An arginine, set on a strand among acidic, polar and hydrophobic neighbours, marks this site on AMP nucleosidase from Pseudomonadota. The starting design is a 64-residue minibinder that pairs one of its strands with a strand of the target. All structures and outcomes here are computed rather than measured, so real binding may differ.

Target sequence: MPSSSSNKRRRITAFGSSRLPESDPRFADVEALGKRLGEAGWDGVTGGHQGMMAAICRGIRSGGGHVRGITLERFPTPPDNHLSEEVRAHNFFDRMQVLIEQTDAYLILPGGLGTLAELAMSWDLQAIGVLEKRPLIVYGDSWTPLLQPLRESLIWSVDEAFALLRHCRNADEVLAALA

Starting binder: SDREEILEALAQVPLSDFDENGKKPFPYILYDKDGNVIVSTPEGLSKEEFWEESLRQVDEYEKR

Each mutant is made from, and compared with, the best binder so far, called the parent.

The first substitution, Val13→Ile, enlarges a binder loop residue that only grazes target Arg68. Relative to the parent, it makes the predicted interaction stronger, and it is carried forward. Ile13 still only grazes Arg68, and binder Gln12 loses its backbone hydrogen bond to target Arg11, so the contacts do not explain the gain.

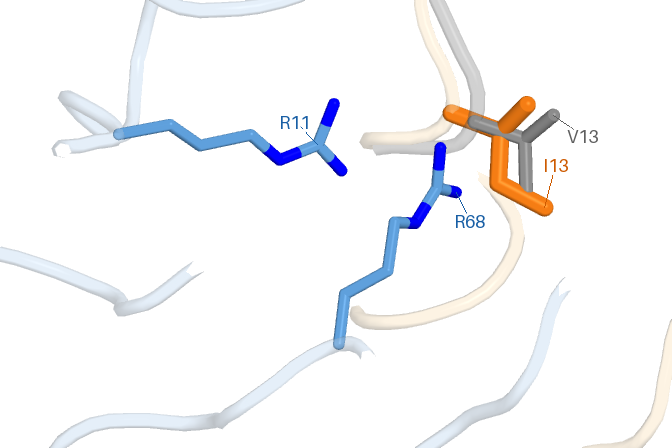
Val13→Ile near target Arg11 and Arg68, with the old side chain gray, the new one orange and target residues blue. The close-ups each come from a single predicted structure, whose polar contacts are dashed; the description keeps to bonds found in a majority of the models.

Phe26→Trp alters a loop residue that lies against target Val87, Arg88, Ala89, His90, Asp94 and Val98. Against the parent, this mutant loses on predicted affinity. Trp26 keeps all those partners except Arg88, while binder Pro25 loses its backbone hydrogen bond to His90 and binder Tyr31 comes off target Glu85. The larger ring probably fits less well and shifts its neighbours.

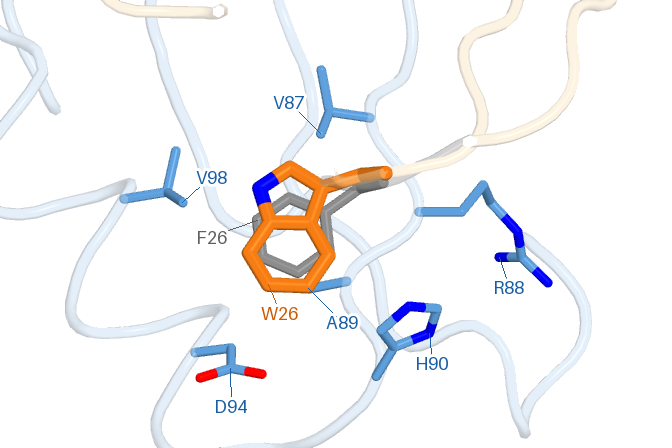
Phe26→Trp with target Val87 to His90, Asp94 and Val98.

Tyr28→Lys replaces a strand residue that rests on target Glu85 and hydrogen-bonds to it. The prediction is a much worse binder. Lys28 forms a salt bridge with Glu85 but also brings its positive charge near target Arg68. Repulsion and the loss of the ring may together outweigh the new ion pair.

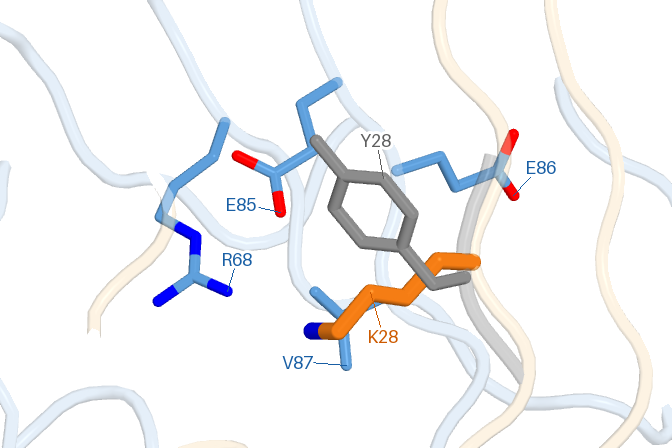
Tyr28→Lys with target Arg68, Glu85, Glu86 and Val87.

Glu8→Asp, Asp17→Asn, Pro25→Val and Glu43→Leu come together. Glu8, in the binder's first helix, has no steady target contact. In its loops, Asp17 forms a salt bridge with target Arg68, the Pro25 backbone hydrogen-bonds to target His90, and Glu43 bonds to His90 while lying near the like-charged target Glu73. This mutant is predicted to bind far less strongly than the parent. Asp8 brushes target Asn7 and Arg9, Asn17 brushes target Gln97, and neither Val25 nor Leu43 holds a contact. Other contacts rearrange, with binder Phe26 leaving His90. The lost salt bridge may contribute, but no substitution is isolated.

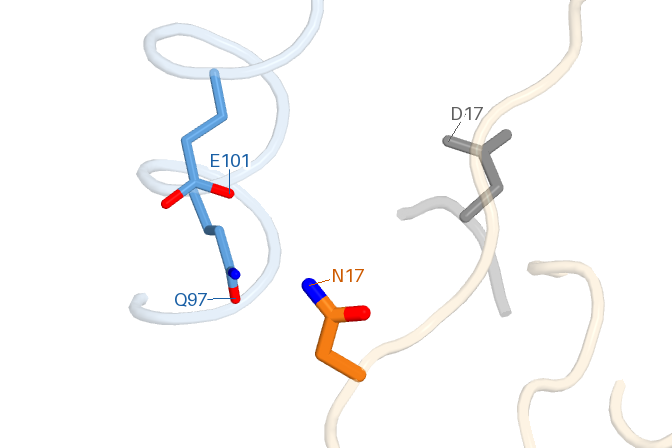
Asp17→Asn near target Gln97 and Glu101, with the old binder laid onto the new pose.

Pro25→Lys changes only the loop proline whose backbone bonds to target His90. The mutant shows better predicted binding and becomes the parent. Lys25 hardly reaches His90, and binder Pro27 leaves target Glu73. However, binder Gln12 regains its bond to target Arg11, binder Pro14 settles against target Arg68, and binder Ser16 gains a hydrogen bond to target Gln102. Removing the rigid proline may let the loop seat better elsewhere.

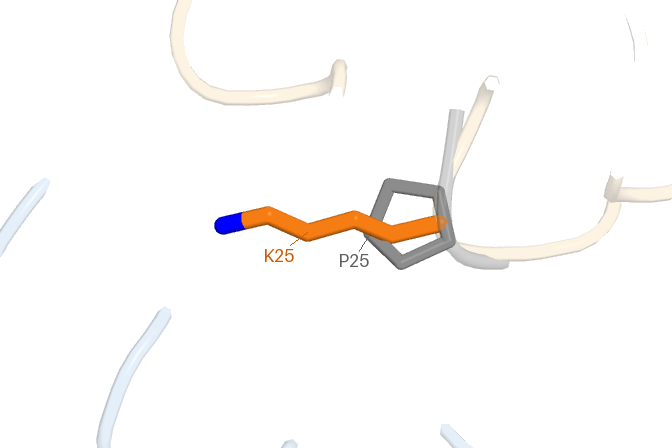
Pro25→Lys, with no target residue close enough to be drawn.

Ser16→Asn enlarges the loop residue that hydrogen-bonds to target Gln102. Once it is made, the modelled interaction is severely undermined. Asn16 keeps the bond and also presses against Gln102, and the binder's Lys25 backbone bonds to target His90, but binder Phe26 loses target Arg88. Crowding is possible, though these changes hardly account for so large a drop.

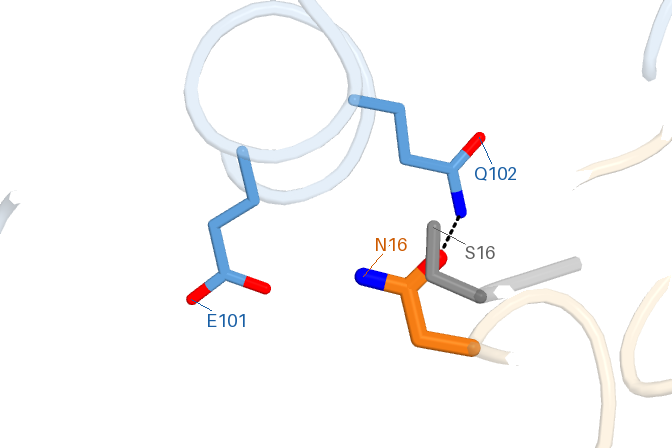
Ser16→Asn with target Glu101 and Gln102.

Asp17→Glu lengthens the loop acid, which in this parent forms a salt bridge with target Arg68 and a hydrogen bond with target Gln102. Relative to the parent, it makes the computed interaction weaker. Glu17 keeps the hydrogen bond and lies against target Val87 and Gln102, but the salt bridge is gone, and binder Pro14 leaves target Arg11. The charge is unchanged, so the extra length is the likely problem.

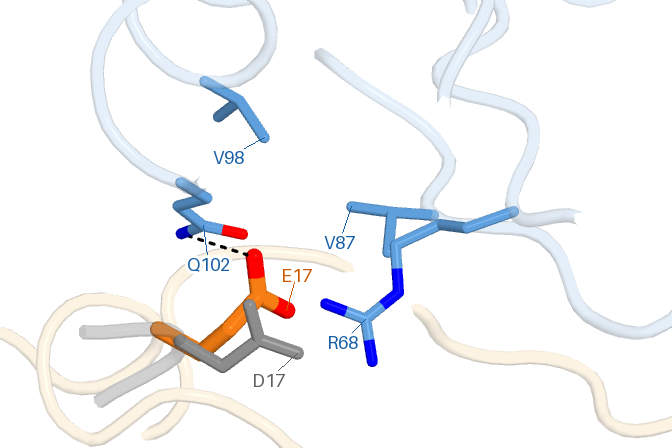
Asp17→Glu with target Arg68, Val87, Val98 and Gln102.

Asp17→His puts a ring in place of the same partner of target Arg68 and Gln102. Against the parent, the mutant loses heavily on predicted affinity. His17 touches target Val87 and bonds to Gln102 but makes no salt bridge, and binder Gln12 and Pro14 both let go of target Arg11. Histidine probably suffers from being both bulkier than aspartate and not acidic.

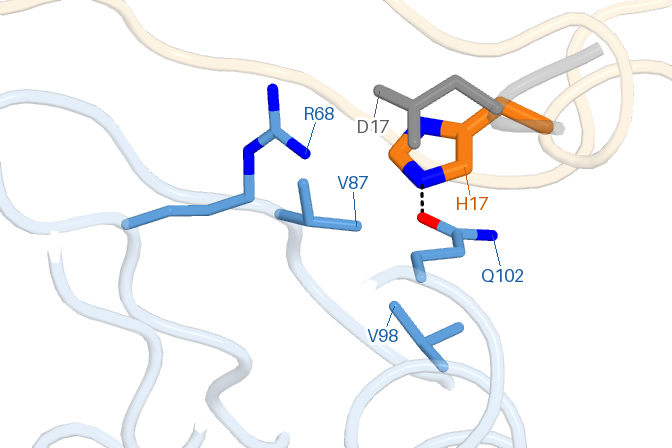
Asp17→His with target Arg68, Val87, Val98 and Gln102.

Gln12→Lys, Pro27→Met, Asp32→Asn and Glu43→Ile are combined. Gln12, in the first helix, touches target Arg9 and bonds through its backbone to target Arg11. Of the loop residues, Pro27 lies against target Arg88 and pairs with its backbone, Asp32 skims target Arg61, and Glu43 bonds to target His90. The result is expected to be a much worse binder. Lys12 gains a salt bridge to target Asp43 but sits near the positive Arg9, while Met27 and Asn32 keep the old contacts. Ile43 loses hold of the target, and binder Phe26 slips off target His90 and Asp94. Either repulsion or the losses around His90 could be responsible.

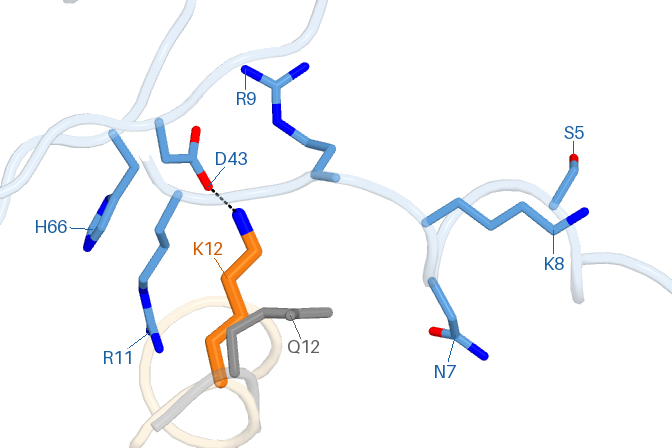
Gln12→Lys with target residues including Arg9, Arg11, Asp43 and His66.

Another mutant carries Gln12→Phe, Pro14→Phe, Tyr28→Trp and Asp32→Gly. In the parent, Gln12 meets target Arg9 and Arg11, the loop residue Pro14 rests on target Arg11, Arg68 and Gln102, Tyr28 engages target Glu85, and Asp32 skims target Arg61. The mutant is predicted to bind far less strongly. It cannot be placed reliably on the target, so its contacts are unknown. Three larger aromatic side chains may overfill the interface, or glycine may loosen its loop.

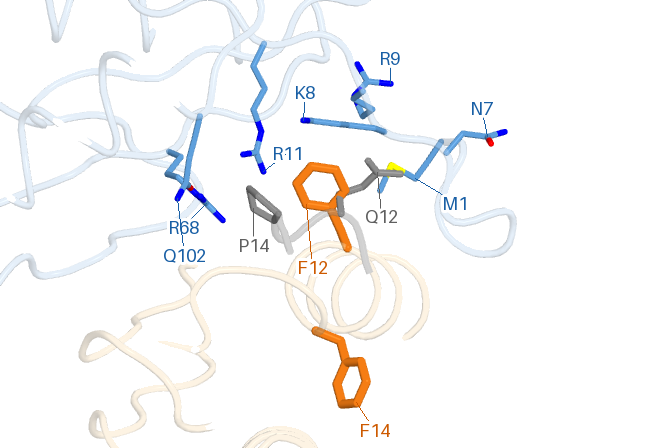
Gln12→Phe and Pro14→Phe with target residues including Arg9, Arg11, Arg68 and Gln102.

Trp51→Met changes a residue of the binder's second helix that touches target Pro2. The mutant shows essentially unchanged predicted binding, and the parent stays. Met51 has no lasting target contact, which suggests that the touch on Pro2 contributes little.

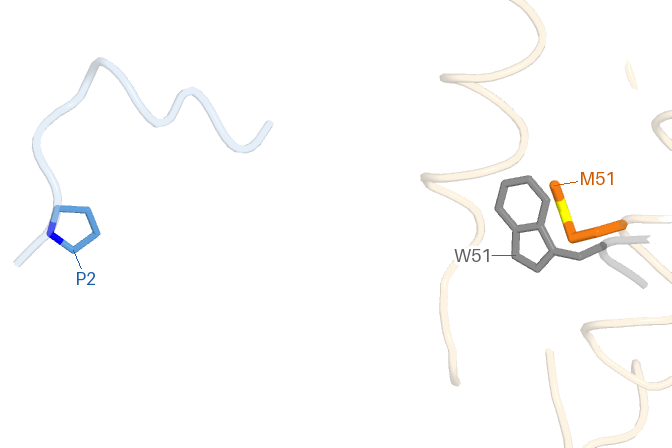
Trp51→Met with target Pro2.

Glu48→Pro, in the same helix, replaces a residue lying against target Met1. Once it is made, the predicted interaction is greatly weakened, and no dependable pose emerges. Proline lacks an amide hydrogen and restricts the backbone, so it may disturb the helix, but there are no contacts to confirm this.

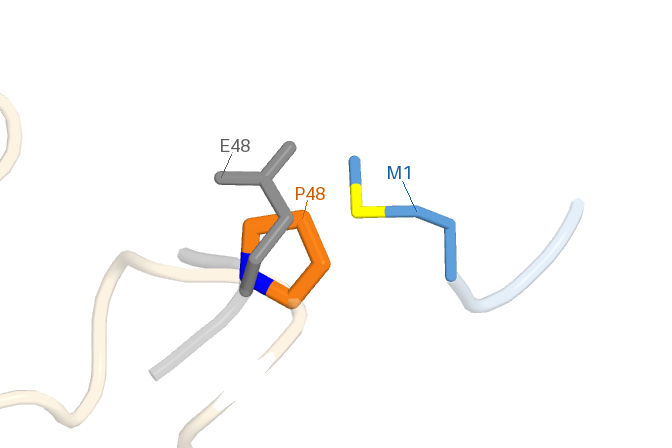
Glu48→Pro near target Met1, with the mutant laid onto the parent's pose.

Phe26→Glu puts an acid in place of the ring covering target Val87 to His90, Asp94 and Val98. Relative to the parent, it makes the modelled interaction far weaker, and the binder's placement becomes uncertain. A carboxylate is probably ill suited to a partly hydrophobic patch that already holds an aspartate.

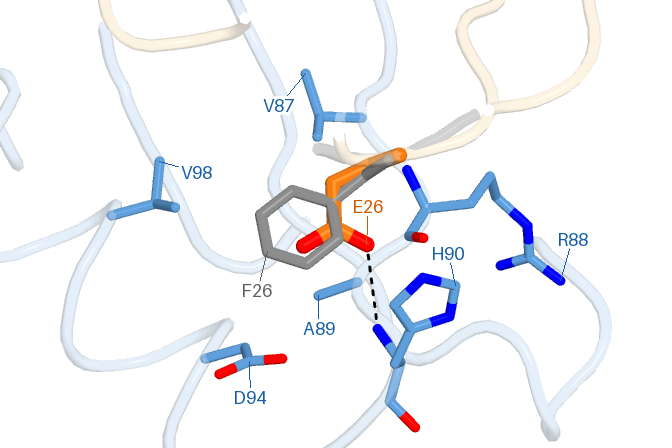
Phe26→Glu with target Val87 to His90, Asp94 and Val98.

Gln12→Asn, Lys24→Leu, Tyr28→Phe and Leu55→Met are made together. Gln12 contacts target Arg9 and Arg11, and Tyr28 contacts target Glu85, whereas Lys24 in the loop and Leu55 in the second helix have no steady target partner. Against the parent, this mutant wins on predicted affinity, and all four substitutions are kept. Asn12 retains the backbone bond to Arg11 but leaves Arg9, Phe28 rests on Glu85 without a hydrogen bond, and Leu24 and Met55 still make no steady contact. The tyrosine hydroxyl thus seems dispensable, but no new contact explains the gain, and no single substitution can be credited.

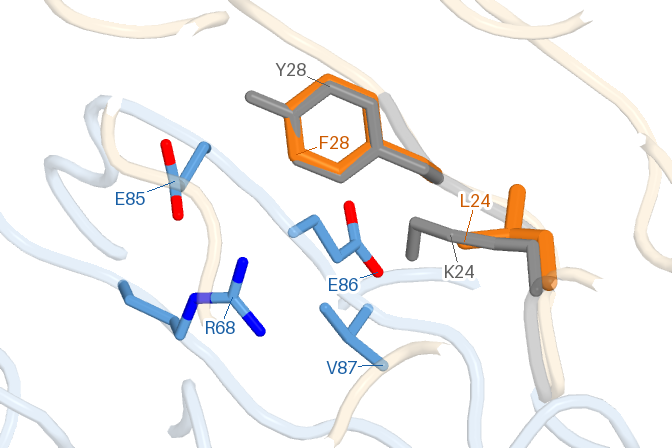
Tyr28→Phe and Lys24→Leu with target Arg68, Glu85, Glu86 and Val87.

Asp17→Glu is now made in this new parent, where the aspartate still pairs with target Arg68 and bonds to target Gln102. The prediction is a much worse binder. This time Glu17 keeps the salt bridge and lies against Arg68, but loses the Gln102 bond. Binder Ser16 gains contact with Gln102, and binder Tyr31 leaves target Glu85. In each parent, glutamate holds only one of aspartate's polar interactions, suggesting that the shorter acid is needed to satisfy both.

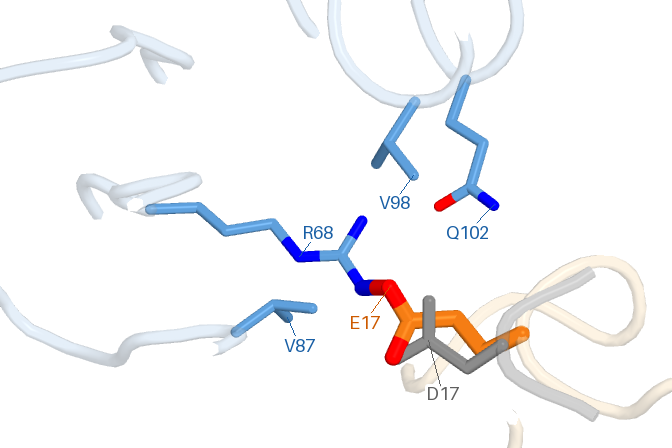
Asp17→Glu in the new parent, with target Arg68, Val87, Val98 and Gln102.

The best design carries Gln12→Asn, Val13→Ile, Lys24→Leu, Pro25→Lys, Tyr28→Phe and Leu55→Met. It is predicted to bind far better than the starting design, and its interface is modelled with confidence.

Final binder: SDREEILEALANIPLSDFDENGKLKFPFILYDKDGNVIVSTPEGLSKEEFWEESMRQVDEYEKR

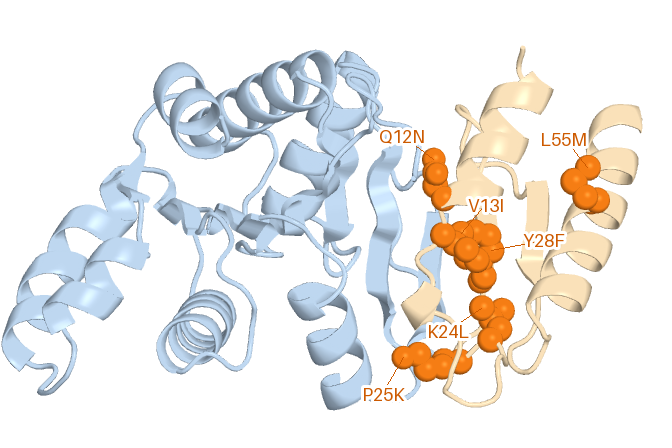
The final complex, with the target pale blue, the binder pale orange and side chains that differ from the start as orange spheres.

The predictions favor a binder that pairs with the target's strand, with the backbones of binder Pro27, Ile29 and Tyr31 bonding to target Arg88, Glu86 and Ser84 respectively. Alongside this pairing, they favor phenylalanine at binder position 26, over the patch around target Val87 and Val98, and phenylalanine or tyrosine at 28, against target Glu85. In the binder loop facing target Arg68 and Gln102, they favor short side chains: serine at 16 and aspartate at 17, with Pro14 retained nearby. Isoleucine at 13 and lysine at 25 are also preferred, although neither side chain adds a clear contact.

The predictions disfavor tryptophan or an acid at binder position 26, lysine at 28, larger side chains at 16 or 17, and proline at 48 in the second helix. A salt bridge alone does not secure better predicted binding here, where side-chain size and neighbouring charges appear to matter as well.